Design review of a minibinder against bacterial 8-oxo-dGTP diphosphatase

Target, bacterial 8-oxo-dGTP diphosphatase: MQKQQVDVVAGVICKEDKILICRRKAGKQQAGLWEFPGGKIEKGESHQEALKREIQEELQINILPQEYITKVVHEYAHAVIVLWVYKAAYLEGSITPTDHDKTLWISAEELNKFELAPADQPVVPFLI

Starting binder: QKPSPAKQLWDLIDRFWREHGSISKKAIKTLREIFKEIRQSKDEKEKEALLKKGEEFLKELAQ

Computed backbone of the complex, before any changes:
Amino acid sequence: MQKQQVDVVAGVICKEDKILICRRKAGKQQAGLWEFPGGKIEKGESHQEALKREIQEELQINILPQEYITKVVHEYAHAVIVLWVYKAAYLEGSITPTDHDKTLWISAEELNKFELAPADQPVVPFLI
Amino acid sequence: QKPSPAKQLWDLIDRFWREHGSISKKAIKTLREIFKEIRQSKDEKEKEALLKKGEEFLKELAQ
Repeated sequence: MQKQQVDVVAGVICKEDKILICRRKAGKQQAGLWEFPGGKIEKGESHQEALKREIQEELQINILPQEYITKVVHEYAHAVIVLWVYKAAYLEGSITPTDHDKTLWISAEELNKFELAPADQPVVPFLI
Repeated sequence: QKPSPAKQLWDLIDRFWREHGSISKKAIKTLREIFKEIRQSKDEKEKEALLKKGEEFLKELAQ
């Protein structure tokens, strides 16, 4: 296998019956598209540790990882992205985004009203 | 400088999660309500009492 595999976590963060979606800001790849927030898993981290860290860094909130949902594999010209998706529970903090220009708490049924990034779209059937 | 009551409660919850591997959804709902009360309070003594309430709740869960 010649392409590098990059492991990424994403969180479907829940508060009550709502889930958090985040819009990528200008200057980022796929700007203006909505996503479930997350990031690259670092050496020596579990998926759960990576998710807690990435969410704290990007949104400055405290969450607890919960059940695994699914894996999405997406092949680019130079890398294979493996997205590991988990539910997570919001506990505390005011959302203060560093990489997103908008965040919303929505019901899962409202997801079809938003343009999600391609890698996030396969997650939707697991949430309805 | 001393961490806020909310920060202290989060640290206790994080330690509990690392030690026990999970916290039930029902317990999370209770903890979230305690955080909401801490956030809404303007009285430092009340915030400290809420922190202690959270700590005692975690001890009950460990049993």

All structures here were modeled, and all binding outcomes were predicted from them rather than measured.

Benchmarked against the starting binder, the design with I13V and F35Y ranked far lower for predicted binding. I13 on helix 1 had rested on target L64 and L91, and F35 on helix 2 against target L91 and E92. The variant could not be placed reliably. A shorter side chain and an added hydroxyl may each have disturbed the packing around target L91.

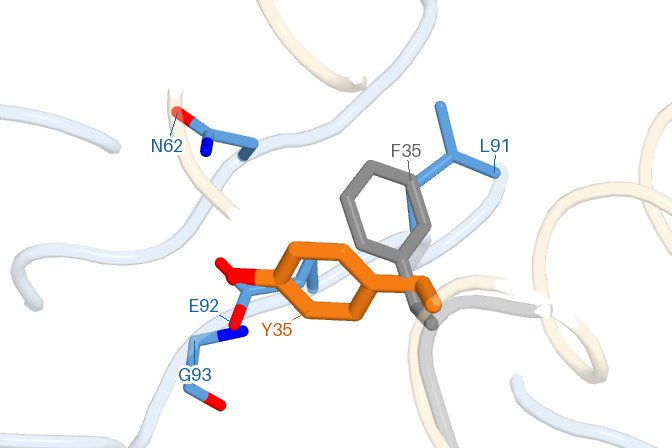
F35Y overlaid on the earlier pose, with the old side chain in gray, the new one in orange and target N62, L91 and E92 in blue. The close-ups each come from a single predicted structure, whose polar contacts are dashed; a bond that most other predictions lack is treated as absent in the text.

Per the model, W10S with W17Y probably enhanced recognition of the target greatly, and this design became the current lead. On helix 1, W10 had covered target K52, N62, L64 and L91, whereas the small S10 hydrogen-bonded to K52 and N62. Y17 kept the contact with target L64, exchanged Q48, K52 and P65 for Q66, and hydrogen-bonded to the E67 backbone. Binder R39 gained a salt bridge to target E92, while binder R18 lost both its bridge to target E49 and its unfavorable approach to K52. Smaller, more polar side chains may have let the binder sit better.

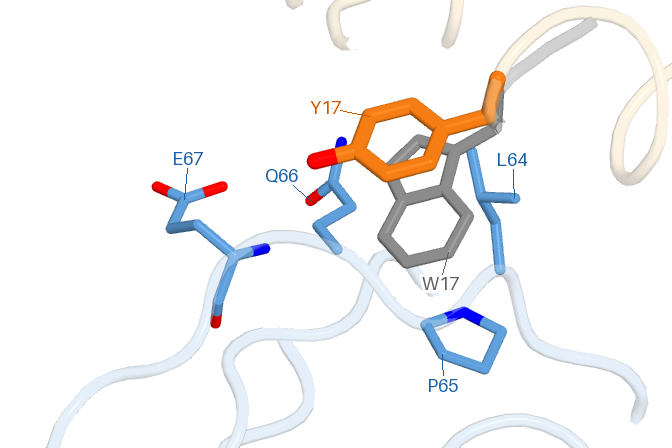
W17Y near target L64, P65, Q66 and E67, with the old binder overlaid on the new pose.

With A6V and E55D, the complex was predicted to form more readily, and both changes were carried forward. A6 on helix 1 had only grazed target E92, but the larger valine packed against it, and binder I13 regained a contact with target L91. Position 55 on helix 3 made no lasting target contact either way, so valine was the likelier cause, though it was not tested alone.

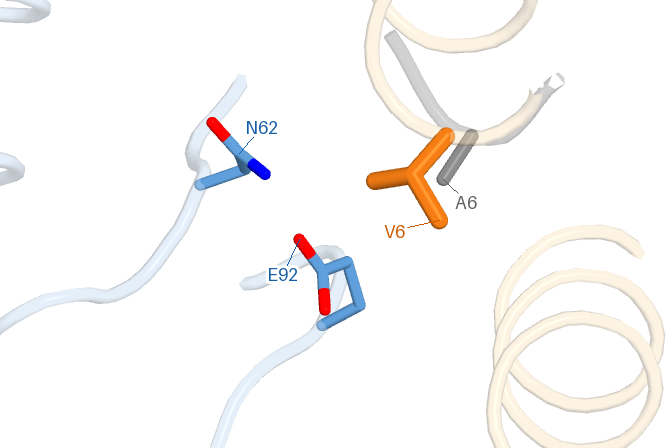
A6V beside target N62 and E92.

What I28Y and R32V produced was much weaker predicted binding than the current lead's. On helix 2, I28 had touched target A89, while R32 had formed a salt bridge with target E16, hydrogen-bonded to the Y90 backbone and lain against Y90 and L91. No dependable pose emerged. Valine could supply neither of those polar interactions, and tyrosine may have been too bulky at 28.

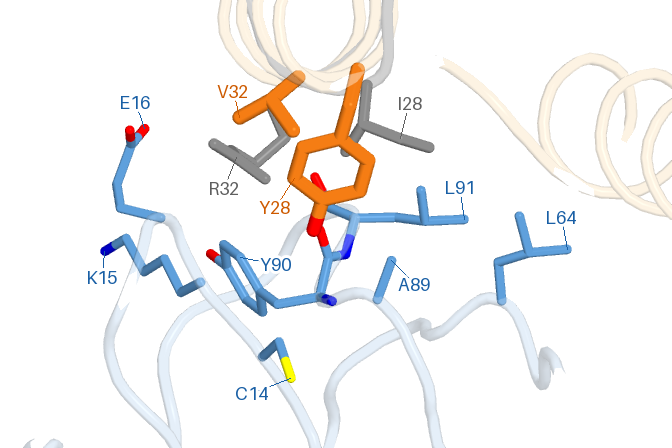
I28Y and R32V overlaid on the earlier pose near target E16, A89, Y90 and L91.

D14T with R32F likely disfavored complex formation strongly, according to the prediction. D14 on helix 1 had formed a salt bridge with target K52. The binder now adopted a different pose, with F32 against target E109, N112, V124 and I128, and T14 skimming target V72, V73, H74 and P122. Losing charge pairs on both helices may have left too little to hold it at the original site.

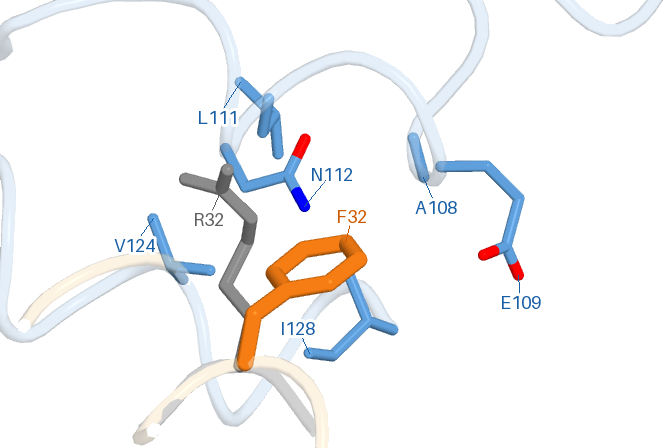
R32F near target E109, N112, V124 and I128, with the old binder overlaid on the new pose.

Scoring D14E, K25R, I28S and F35Y suggested far poorer binding. The model found no convincing placement. The first two changes preserved the charges that had paired with target K52 and target D17, so suspicion fell more on the others, which brought hydroxyls toward the nonpolar target residues A89 and L91.

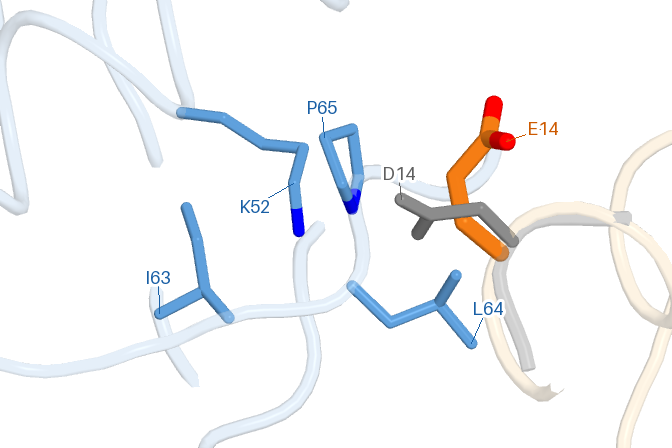
D14E overlaid on the earlier pose near target K52, L64 and P65.

Against the current lead, the design with I28T and F35M ranked far lower for predicted binding. Its pose was uncertain, leaving no new contacts to interpret. Threonine may have been too small and polar to replace isoleucine against target A89, and flexible methionine a poor substitute for the ring on target L91 and E92.

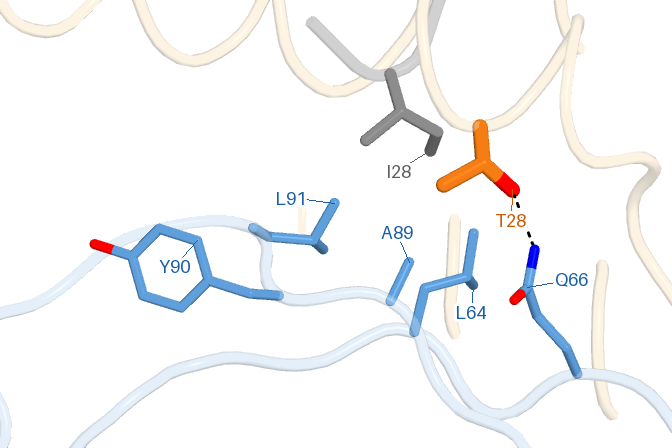
I28T near target L64, A89 and L91.

In the model, V6Y with S10Y probably impaired recognition severely. Y6 packed against and hydrogen-bonded to target N62 and E92. Y10 traded serine's hydrogen bond with target K52 for packing on K52, N62, I63 and L91 and a bond to the I63 backbone. However, binder I13 left target L91, D14 stopped packing on target K52, and R32 lost its bond to the target Y90 backbone. The large rings may have made their own contacts at the expense of more valuable ones.

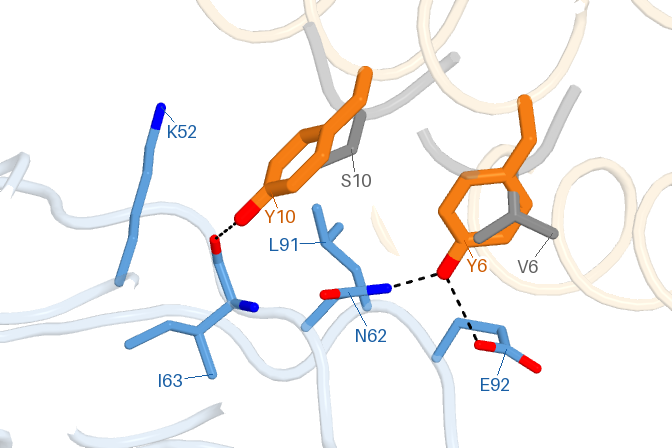
S10Y and V6Y among target K52, N62, I63, L91 and E92.

After V6I, I28F, R32N and R39Q, the complex was expected to form much less readily. No trustworthy pose was obtained. The neutral amides could not replace the arginines' salt bridges to target E16 and E92, a plausible cause, although phenylalanine might also have crowded target A89.

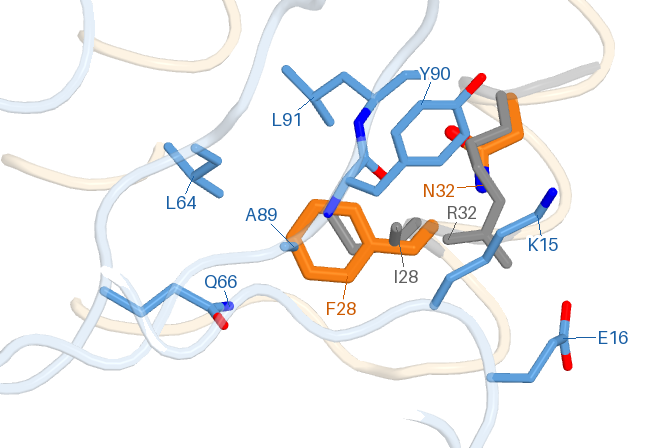
I28F and R32N overlaid on the earlier pose near target E16, A89, Y90 and L91.

What came of I13R, I23R, F35L and R39L was far weaker computed binding. The binder's position was left unresolved. Arginine put a charge where I13 had met target L64 and L91, and another where the loop residue I23 had brushed target L64 and Q66. The leucines removed the ring on target L91 and the salt bridge to E92. Any of these could have contributed.

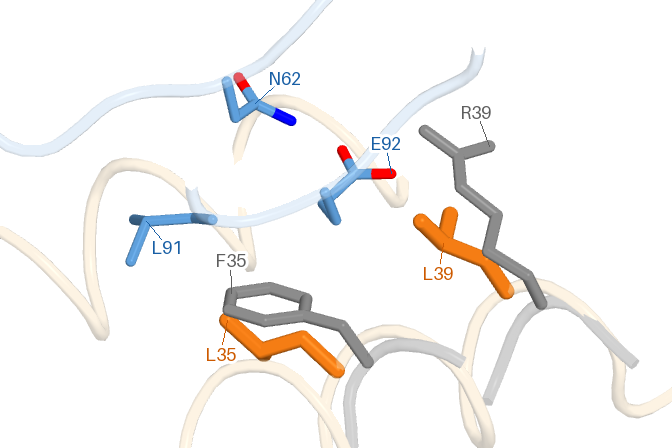
R39L and F35L overlaid on the earlier pose near target N62, L91 and E92.

Together, D14L, Y17N, I23E and R32F were predicted to disfavor complex formation heavily. This design also lacked a reliable pose. It gave up the charges paired with target K52 and E16 and the ring lying on target L64 and Q66, so the loss could not be assigned to one change.

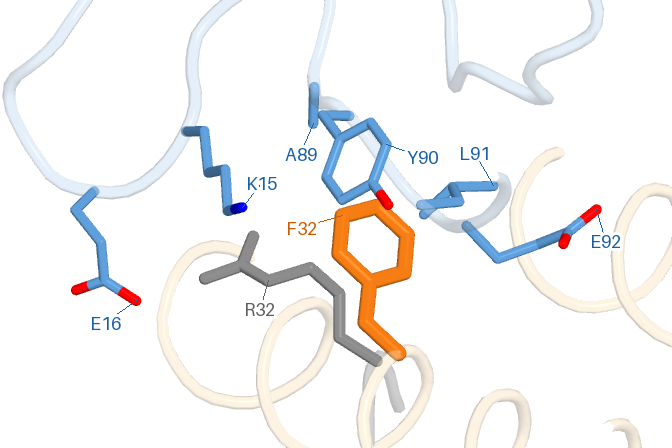
R32F overlaid on the earlier pose near target E16, Y90 and L91.

Evaluating D14F, K25E, K29R and E56D suggested roughly unchanged predicted binding, and the current lead stayed. F14 gave up the salt bridge to target K52 but spread across Q48, E49, K52 and P65. Reversing the charge at binder position 25 removed its bridge to target D17. Binder position 29 still only grazed target E16, and 56 stayed off the interface. Gains and losses may have canceled.

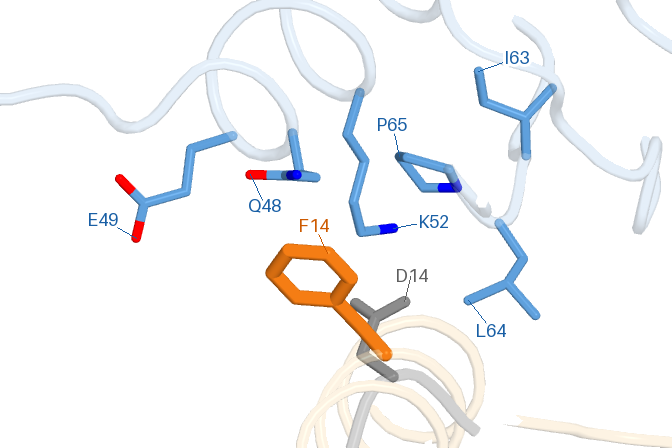
D14F among target Q48, E49, K52 and P65.

Compared with the current lead, the design with V6N and Y17R ranked far lower for modeled binding. N6 scarcely reached target E92, where valine had packed. R17 still touched target L64 but lost Q66, and bonded to the backbone of P65 instead of E67. The pose shifted, parting binder S10 from target K52 and binder I13 from target L91, which suggested that V6, Y17 or both had helped position helix 1.

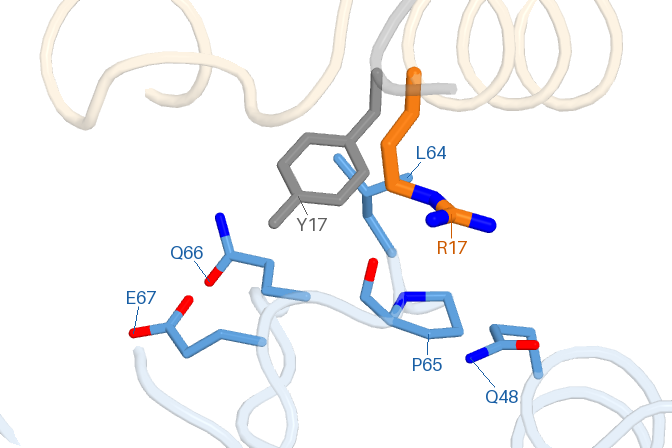
Y17R near target L64, P65, Q66 and E67.

Per the model, V6I, D14T, I28L and R32K probably impaired recognition, plainly though not drastically. I6 still packed on target E92, but T14 offered target K52 a hydrogen bond in place of a salt bridge, and L28 only brushed target A89 and its neighbors. K32 kept the bond to the target Y90 backbone while losing the E16 bridge and the packing on Y90 and L91. Positive charge alone seemed insufficient to replace arginine.

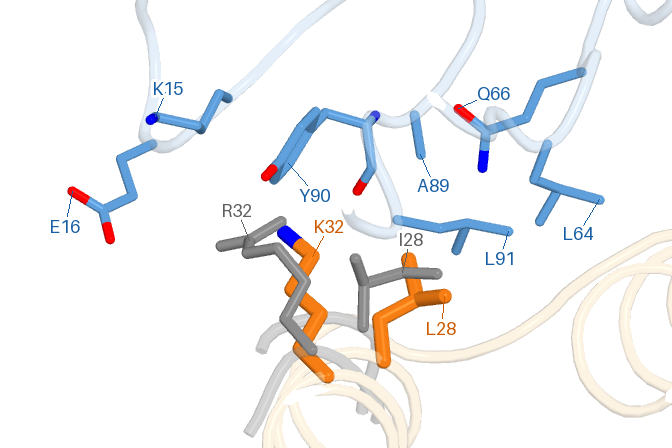
R32K and I28L near target E16, A89, Y90 and L91.

With K7Q, D14F, R18Q and H20Q, all on helix 1, the complex was predicted to form more readily, and this design became the current lead. F14 again covered target Q48, E49, K52 and P65, but this time binder D11 took over the salt bridge to K52. Of the three previously unengaged positions, Q18 hydrogen-bonded to target Q48, Q7 lightly touched target K52, Q56 and N62, and Q20 stayed clear. Binder S10 also gained packing and a hydrogen bond with target N62. Since D14F had earlier appeared in a design that merely tied, the accompanying changes probably made the difference.

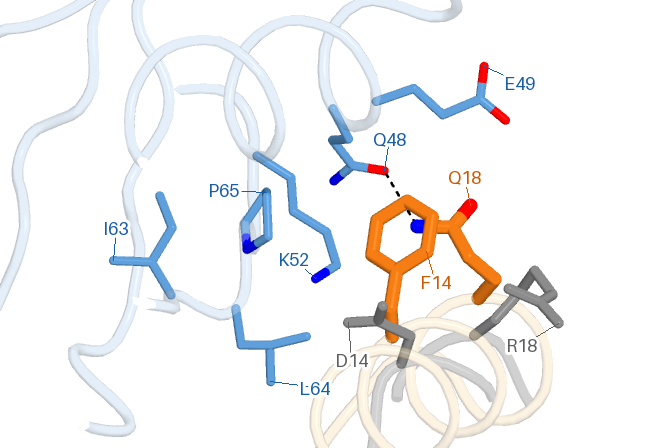
D14F and R18Q near target Q48, E49, K52 and P65.

What F14R and R15Y produced was much weaker predicted binding than the current lead's. R14 lost the ring's broad packing and only skimmed target L64, while position 15 remained off the interface. Binder S10 lost its hold on target N62, and binder D11 its bridge to target K52. Arginine may have been repelled by that lysine, besides fitting the surface less well.

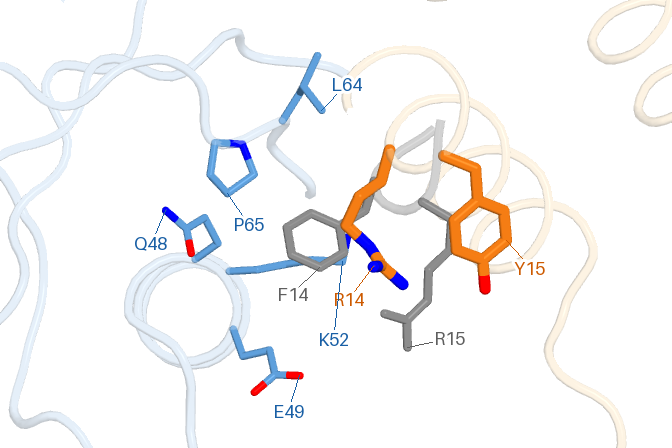
F14R and R15Y near target Q48, E49, K52, L64 and P65.

The best design overall carried A6V, K7Q, W10S, D14F, W17Y, R18Q, H20Q and E55D. It ranked far above the start for predicted binding, with a confidently modeled interface.

Final binder: QKPSPVQQLSDLIFRFYQEQGSISKKAIKTLREIFKEIRQSKDEKEKEALLKKGDEFLKELAQ

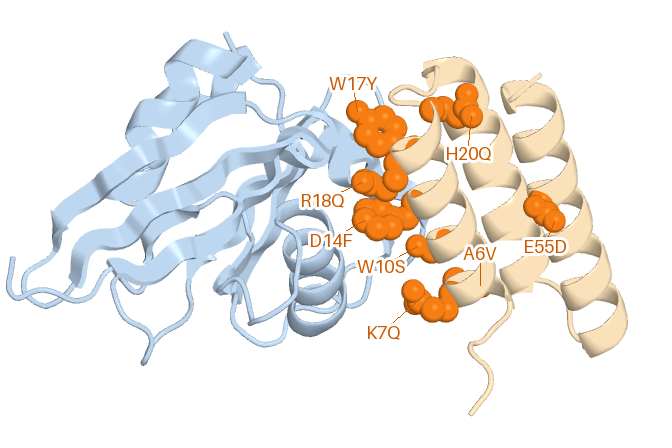
The final complex, with the target in pale blue, the binder in pale orange and side chains that differ from the start as orange spheres.

The predictions favored a nonpolar center, with binder I13, I28 and F35 covering target L64, A89 and L91. Beside it, they favored binder R32 for target E16 and the Y90 backbone, and binder R39 for target E92. Every design that altered one of these five positions fared worse, although none was changed alone. On helix 1, the preferred side chains were a compact hydrophobe at 6 against target E92, a small hydrogen-bonding residue at 10 by target K52 and N62, and tyrosine at 17 over target L64 and Q66. Phenylalanine at 14 did best when binder D11 paired with target K52 and binder Q18 with target Q48. The predictions argued against large rings at 6 and 10, arginine at 13, 14 or 17, hydroxyls at 28 or 35, and giving up R32 or R39.